# An antibody Fv against a deazaflavin-dependent oxidoreductase

The target is a nitroreductase family deazaflavin-dependent oxidoreductase from Actinomycetes: MRGPIQNALRVFTRTMRPVALRSAGKEGSGTSVVRHVGRRSGRTYETPVIAARHDDQFLIALPYGERTDWLKNVLGKGSAAIVASGHTYEVDQPEVIPMAEATAYFRPREQRMHRQFHVETALRVRQQPEAHP

The starting antibody Fv is: VH: DVQLQESGPSLVKPSQTLSLTCSVTGDSVTSRARSWIRKFPGNRLEYMGYVFDEEDPDYNPSLKSRISITRDTSKNQYYLDLNSVTTEDTATYYCANGGGRYWGQGTLVTVSA VL: DIVLTQSPATLSVTPGNSVSLSCRASQSIGRSLHWYQQKSHESPRLLIKFATNLLSGIPSRFSGSGSGTDFTLSINSVETEDFGMYFCQQSLLDHKTFGGGTKLEIK

Computed backbone of the complex, before any changes:
């Protein structure tokens, strides 16, 4: 169910997406990037996200719920790439889980933001083994 | 561990609706994209479609007029309905997750008068 | 539709020898090409994702190469358990398609 807080978050993120994308995924940045392929167009897109890493997994907050195009692209294809801290990771096995199962892996500031904006779910993905040459 | 199991009739008459069930254990049916794939006699595989958001399922265009993929969260199951079948729909039907890592054992459905 | 053409249709090999299986796409699909094995009376088994990425638990004698339109699955030193059908599958778009398969059989 959408409320004024989620609508404000959508407007803010849409307006700030170009700025966030410029720095996202770089070393020292707290913002990561999901690189995904459009399920109809076949083109590559990049979406800035808040992600936490735990072992071979990435946990990606879903502040806009489960009907966004980027998430549908990842779920339909079954894979994506995550750009974080200057590195690119190939990931698969996308699974939507309750935020309660993921929250402990995020930074305290991020946990507070997730509570403030009522973020209910996260996407879990697993790092693929490195490709052989 | 994620497990998928197909169930349903093994024989369906032409013009009827083929209805199959996939029972999911090891995760929630809503946590992943859920797909159906079939294998025809002669070893040809066809991707039939998937569902994650029930309001936006994705179907093979050749089947779009007669296929429905739905789910029931309370039973942790998802379903295939294929309307107006013909003998050309005789195949082994598989449920699978969207990434292809988990497959059911498959169920042979014969369409015959 | 993106058509995948697999060749040869049948490949006979003596265990211990190496083989290569071909998959050609009708248009560029980048690296969105996956390889499956299917033995008699079994479900398909994913071997390789994105042309080259060997899944955990798959023997290292399997490898994949290629991008764009031409892809190869290689099996070094075929073992008796490797006989069966091999399919390529593209996932560039939601309308996913499979190749016609290559049957790997004992010579």
């Amino acid at each position: 169910m959408r409320g004024p807080i989620q609508n404000a978050l959508r407007v803010f993120t849409r307006t700030m997406r170009p700025v966030a994308l410029r720095s996202a995924g770089k070393e020292g940045s707290g913002t990561s990037v999901v690189r995904h392929v459009g399920r109809r167009s076949g083109r590559t897109y990049e979406t800035p996200v808040i992600a936490a890493r735990h072992d071979d997994q990435f946990l990606i907050a879903l502040p806009y719920g489960e009907r966004t195009d980027w998430l549908k692209n990842v779920l339909g294809k079954g894979s994506a790439a995550i750009v974080a801290s200057g590195h690119t990771y190939e990931v698969d096995q996308p699974e939507v889980i309750p935020m309660a199962e993921a929250t402990a892996y995020f930074r305290p500031r991020e946990q507070r933001m997730h509570r403030q904006f009522h973020v209910e779910t996260a996407l879990r993905v697993r790092q693929q083994p490195e490709a052989h040459p | 561990d994620v497990q998928l199991q197909e169930s349903g009739p093994s024989l369906v008459k032409p013009s009827q609706t083929l209805s199959l069930t996939c029972s999911v254990t090891g995760d929630s049916v809503t946590s992943r994209a859920r797909s159906w794939i079939r294998k025809f006699p002669g070893n040809r595989l066809e991707y039939m479609g998937y569902v994650f958001d029930e309001e936006d399922p994705d179907y093979n265009p050749s089947l779009k007029s007669r296929i429905s993929i739905t789910r029931d969260t309370s039973k942790n199951q998802y379903y295939l309905d294929l309307n107006s079948v013909t003998t050309e729909d005789t195949a082994t039907y598989y449920c699978a997750n969207g990434g292809g890592r988990y497959w059911g054992q498959g169920t042979l459905v014969t369409v015959s008068a | 539709d993106i058509v995948l053409t697999q060749s040869p249709a049948t490949l006979s090999v003596t265990p211990g020898n190496s083989v290569s299986l071909s998959c050609r796409a009708s248009q560029s699909i980048g690296r969105s090409l996956h390889w499956y094995q299917q033995k008699s009376h079994e479900s398909p088994r994913l071997l390789i994702k994105f042309a080259t990425n060997l899944l955990s638990g798959i023997p290292s004698r399997f490898s994949g190469s290629g991008s764009g339109t031409d892809f190869t699955l290689s099996i070094n030193s075929v073992e008796t358990e490797d006989f069966g059908m091999y399919f390529c599958q593209q996932s560039l778009l939601d309308h996913k398609t499979f190749g016609g398969g290559t049957k790997l059989e004992i010579k």

Numbering runs sequentially along each chain, not by an antibody scheme. Antibody residues are labeled heavy or light; all others belong to the target.

The site centers on a helix carrying K72, L75, G76 and K77. Nearby loops present the positively charged R39, R40 and R67, while the acidic D92, E95 and E101 lie around a strand containing V96.

All structures and binding changes here come from computational prediction, not lab measurement. Each step alters the parent sequence, meaning the best design so far.

## The acidic strand and its surroundings

Step 1 combines heavy P57K/R101S with light L93G and gives a far poorer predicted binder. In the parent sequence, heavy R101 forms a salt bridge with D92 and rests against Q93, light L93 lies against R40 and S41, and heavy P57 has no steady contact. The variant cannot be placed reliably. Trimming two contacting side chains is a plausible cause, but their effects are not separated.

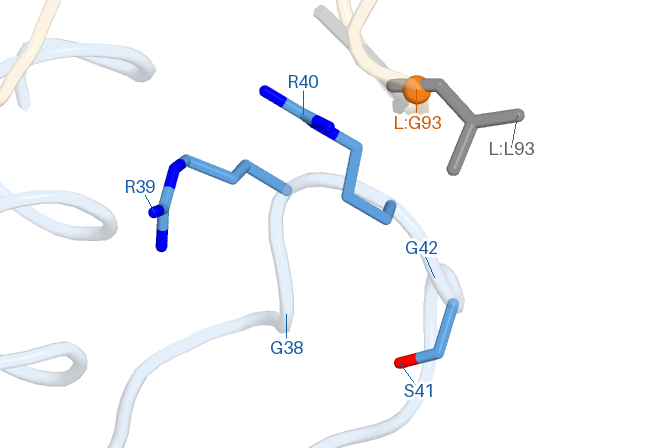
Light L93G, overlaid on the earlier pose near target R39, R40 and S41, with the old side chain gray, the new one orange and target residues blue. These views use one predicted model apiece and draw its polar contacts as dashes; the text goes by what most predictions agree on, which may be fewer bonds.

Step 2, heavy R32H/E55F with light S91I, is predicted to be very harmful. Heavy R32 normally pairs with E95 and heavy E55 with R67, while the light S91 backbone hydrogen-bonds to K77. No dependable pose emerges, perhaps because neither a mostly neutral histidine nor phenylalanine can sustain those salt bridges.

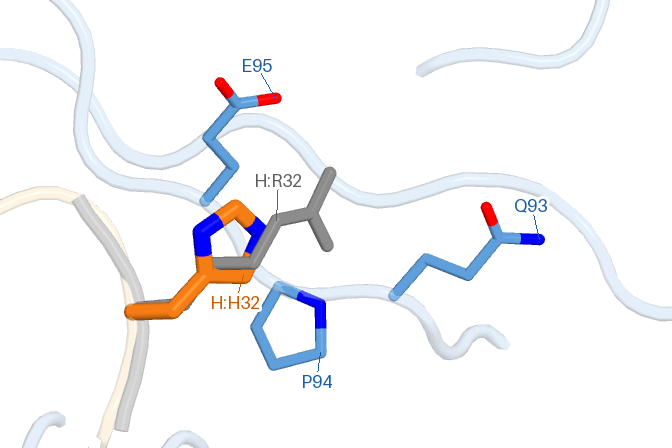
Heavy R32H beside target Q93, P94 and E95.

Step 3 makes one replacement, heavy S31R, and yields a far better predicted binder, which becomes the parent sequence. Serine offers only a backbone-to-backbone hydrogen bond with V96. Arginine keeps it, lies along E95, V96 and I97, and forms salt bridges with E95 and E101. Reaching both acids apparently outweighs sitting near the positive R124.

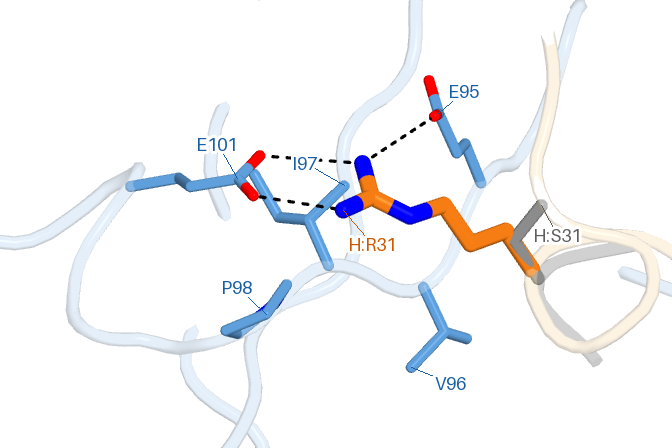
Heavy S31R with target E95, V96, I97 and E101.

In step 4, heavy R32E is predicted to be very harmful. The arginine packs and pairs with E95; with glutamate there, the complex has no trustworthy arrangement. The charge reversal probably turns attraction into repulsion.

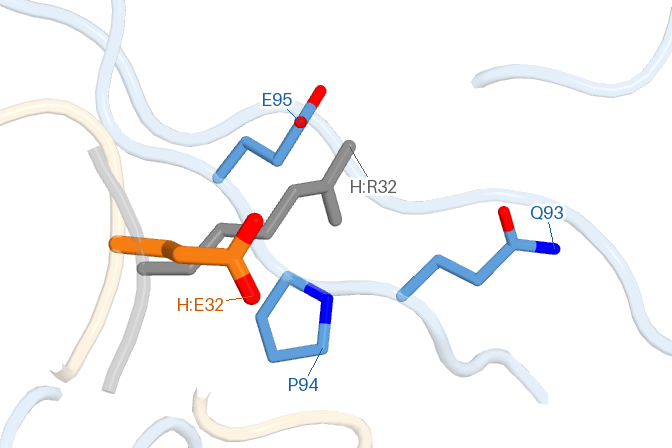
Heavy R32E near target Q93, P94 and E95.

Step 5 pairs heavy D27H with light K96H, producing a much poorer predicted binder. Heavy D27 sits close to the like-charged E95, and light K96 donates a hydrogen bond to the G76 backbone. Histidine may be too short to replace that lysine, though two replacements and an uncertain pose leave the cause open.

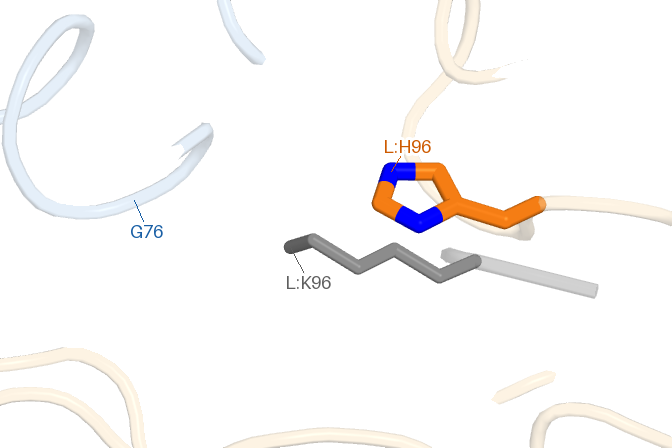
Light K96H beside target G76.

## The arginine loop and the central helix

Step 6, light S32H/D94F, is predicted to be helpful, and both replacements carry forward. Light H32 preserves serine's hydrogen bond to K77. Light F94 gives up a salt bridge to R39 but keeps the backbone hydrogen bond and packs against both R39 and R40. Meanwhile, heavy D58 picks up a salt bridge with R39. Aromatic rings sit well against arginine, so the design may gain packing while still satisfying that charge.

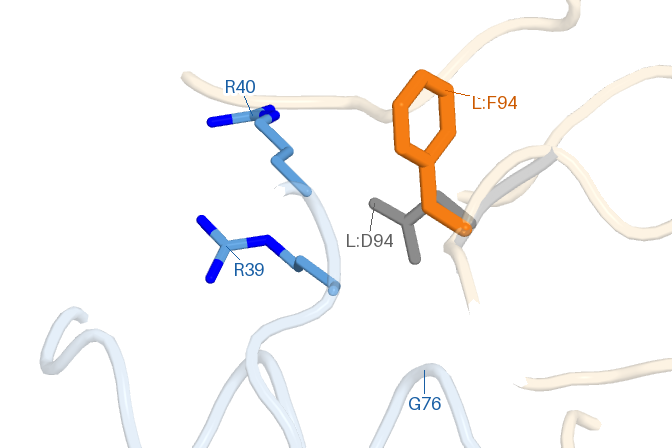
Light D94F with target R39, R40 and G76.

With heavy F52G, step 7 gives a far poorer predicted binder. The phenylalanine touches E66, L75 and V96, and the glycine variant finds no reliable placement. Removing the ring likely uncovers the hydrophobic patch between helix and strand, and may also loosen the antibody loop.

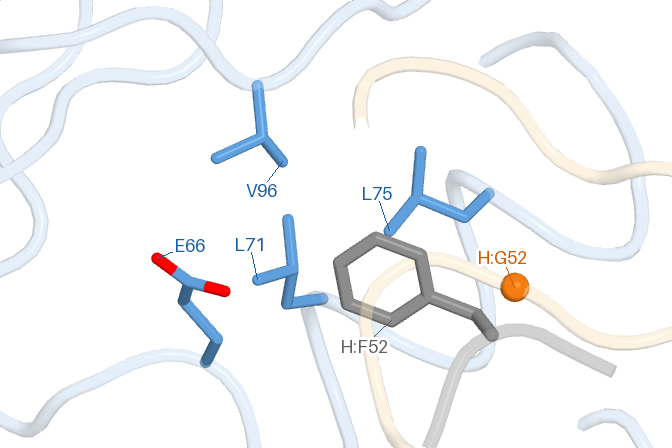
Heavy F52G, overlaid on the earlier pose, with target E66, L71, L75 and V96.

Step 8 brings heavy V29I/F52Y, a better predicted binder and the new parent sequence. Tyrosine retains the packing against L75 and V96 and adds a hydrogen bond to E66, suggesting that a ring with a polar tip suits this spot. Elsewhere, the heavy P57 backbone gains a hydrogen bond to R40. Heavy position 29 has no steady contact before or after, but could contribute indirectly.

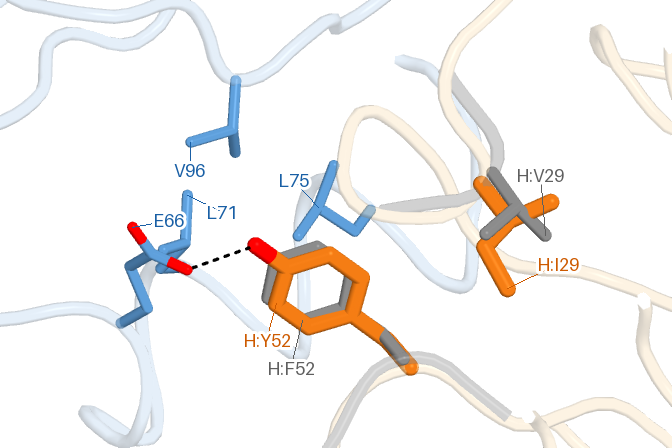
Heavy V29I/F52Y with target E66, L71, L75 and V96.

## Heavy-chain loops across both charged patches

Step 9, heavy T30I/R31S plus light F94M, is predicted to be very harmful. Back as serine, heavy position 31 keeps only its backbone bond to V96, losing both salt bridges. Light M94 still touches R39 but loses the backbone bond to it and the packing against R40, and heavy I30 loses a faint contact with V96. Given step 3, the missing arginine probably explains much of the drop.

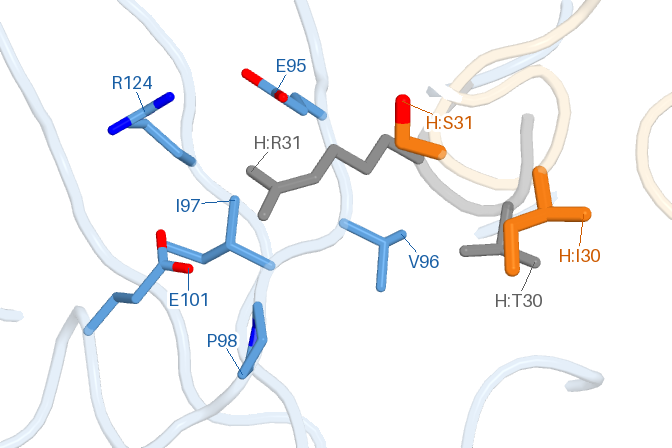
Heavy T30I/R31S with target E95, V96, E101 and R124.

Heavy T30S/R34W/D58F, in step 10, makes a better predicted binder and is carried forward. Heavy S30 grazes V96 as threonine does, heavy position 34 has no steady contact either way, and heavy F58 gives up the aspartate's salt bridges, by now to both R39 and R40. Heavy Y52 shifts its hydrogen bond to the E66 backbone and gains packing against K72, while heavy E55 loses its pairing with R67. These contacts do not readily explain the gain.

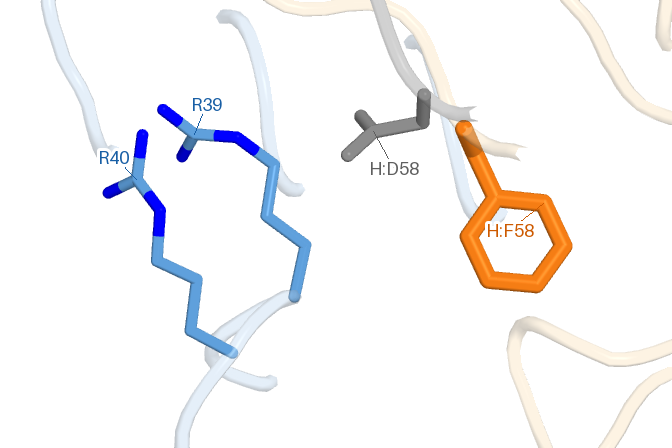
Heavy D58F near target R39 and R40.

Step 11 tries heavy Y50L/D56W with light H32W and is a much poorer predicted binder. In the parent sequence, heavy Y50 covers G76, heavy D56 forms salt bridges with R39, R40 and K72, and light H32 only brushes K77 and S79. The variant's pose is unresolved. Putting a bulky neutral ring where an acid meets a basic cluster is a likely problem, though it is not tested alone.

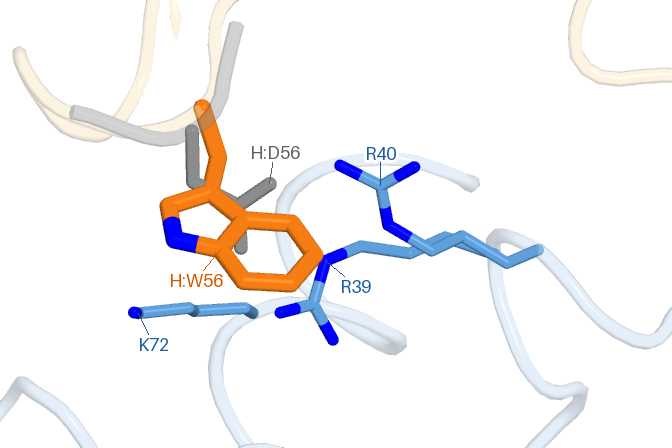
Heavy D56W with target R39, R40 and K72.

In step 12, heavy D27S with light L93Y is predicted to be harmless but no improvement, so the parent sequence stays. Serine removes a like charge near E95 and scarcely touches it. Light L93 has only a glancing contact with K77, and tyrosine has no steady one. Both positions seem peripheral at this stage.

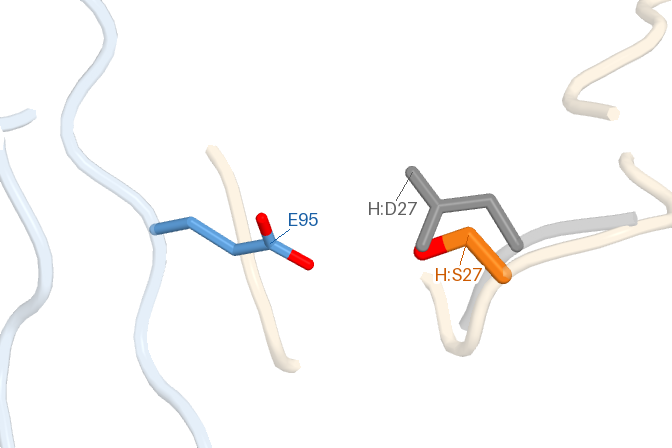
Heavy D27S beside target E95.

Step 13, heavy D53S, gives a poorer predicted binder. Aspartate packs and forms salt bridges with both R67 and K72, whereas serine hardly reaches K72. Neighboring heavy Y52 also loses its hold on the E66 backbone and K72. Heavy E55 regains its pairing with R67, but apparently cannot substitute for an acid serving both basic residues.

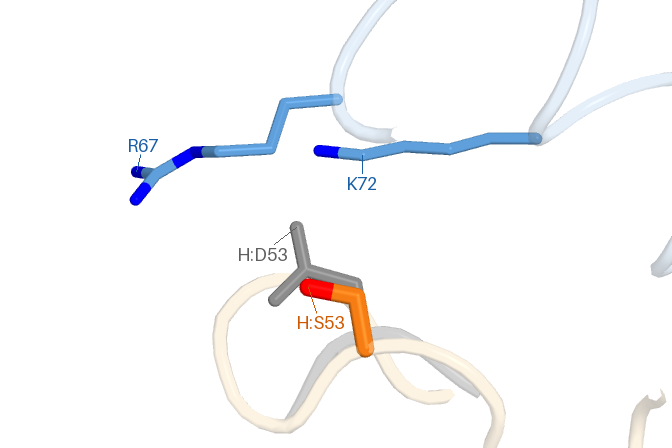
Heavy D53S with target R67 and K72.

Heavy R31P, step 14, is predicted to be very harmful, and no reliable pose remains. Proline cannot make arginine's salt bridges to E95 and E101. It also constrains the backbone and lacks an amide hydrogen, which may disrupt the V96 hydrogen bond that even serine maintains.

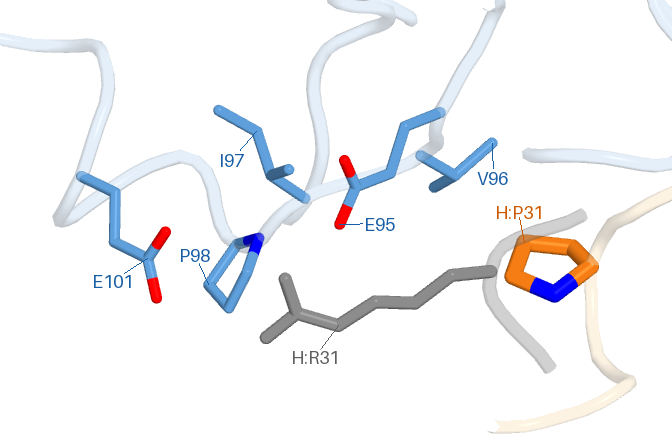
Heavy R31P near target E95, V96 and E101.

## Around G76 on the helix

Step 15 joins heavy Y52F to light F94H and is predicted to be about neutral; the parent sequence is retained. By now, light F94 nestles against V37, G38, R39, N73, G76 and K77. Histidine keeps most of that packing and adds a hydrogen bond to the V37 backbone. Heavy F52 loses tyrosine's hydrogen bond but lies against E66, L75 and V96. Similar rings seem acceptable at both positions, although opposing effects could be cancelling.

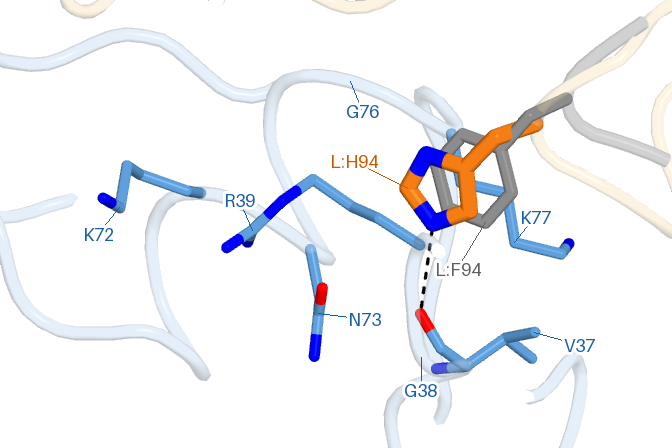
Light F94H with target V37, R39, N73, G76 and K77.

Step 16, heavy R31K/Y50W with light L92W, produces a poorer predicted binder. Lysine keeps the E95 salt bridge and V96 backbone bond but misses E101, and heavy R32 loses its packing against E95. Heavy W50 touches R39 as well as G76, and light W92 preserves the backbone bond to K77. Lysine's smaller charged group may be unable to span both acids, though the tryptophans could also be responsible.

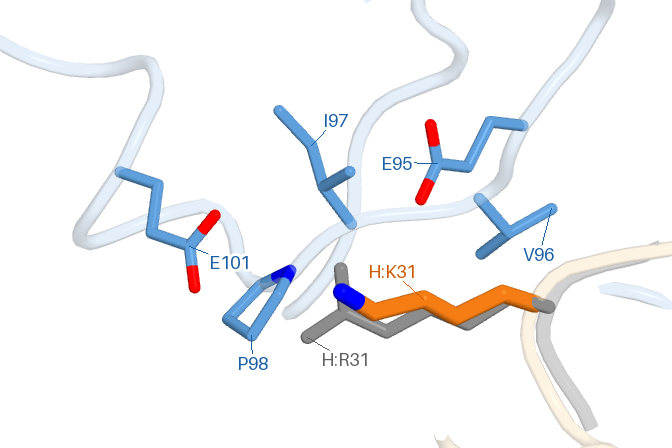
Heavy R31K with target E95, V96 and E101.

In step 17, heavy Y50D with light F94Q is predicted to be harmful. Heavy D50 only skims G76, where tyrosine packs against it, and light Q94 retains just R39 and G76 from the ring's broad contact surface. Glycine leaves a flat spot on the helix, which aromatic side chains probably cover better than these polar ones.

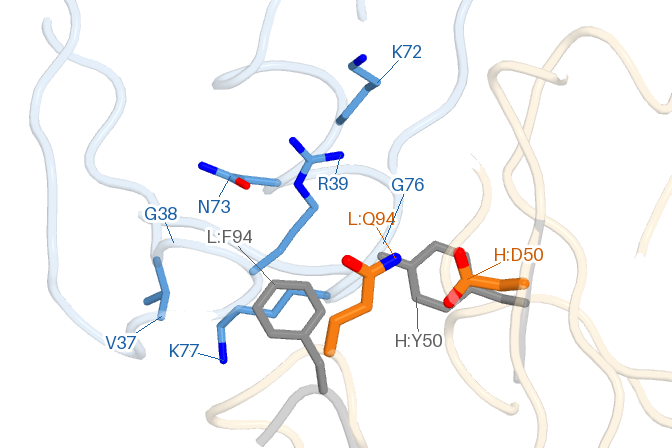
Heavy Y50D and light F94Q with target V37, R39, N73, G76 and K77.

## What this target wants from a binder

The best design comes from step 10 and is a far better predicted binder than the start, with a confidently modelled interface. It carries heavy V29I/T30S/S31R/R34W/F52Y/D58F and light S32H/D94F.

Its sequence is: VH: DVQLQESGPSLVKPSQTLSLTCSVTGDSISRRAWSWIRKFPGNRLEYMGYVYDEEDPFYNPSLKSRISITRDTSKNQYYLDLNSVTTEDTATYYCANGGGRYWGQGTLVTVSA VL: DIVLTQSPATLSVTPGNSVSLSCRASQSIGRHLHWYQQKSHESPRLLIKFATNLLSGIPSRFSGSGSGTDFTLSINSVETEDFGMYFCQQSLLFHKTFGGGTKLEIK

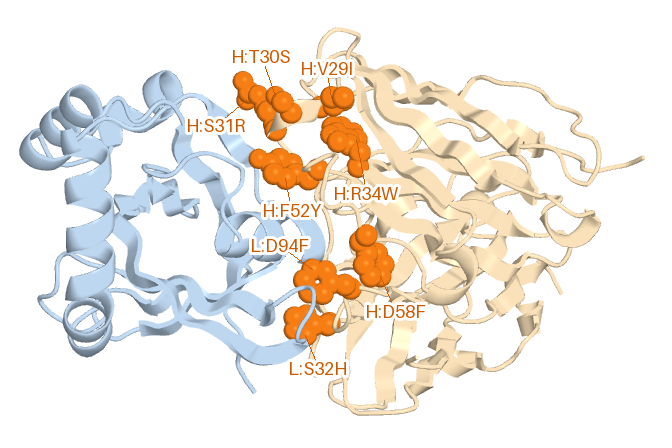
The final complex, with the target pale blue, the binder pale orange and side chains that differ from the start as orange spheres.

Along the acidic strand, the predictions favor arginine at heavy 31 and 32. Heavy R31 is the clearest single gain, reaching E95 and E101 while its backbone bonds to V96. Facing the basic R39, R40, R67 and K72, they favor aspartate at heavy 53 and, on less direct evidence, heavy 56.

Over the helix, they favor rings: tyrosine or phenylalanine at heavy 52 against L75 and, judging from combined replacements, tyrosine at heavy 50 and phenylalanine or histidine at light 94 around G76. Light K96 and the backbones of light S91 and L92 add modelled hydrogen bonds to the end of that helix.

The changes to avoid, by these predictions, are an acid at heavy 32, serine or proline at heavy 31, loss of the charge at heavy 53, and removal of the rings that cover the helix.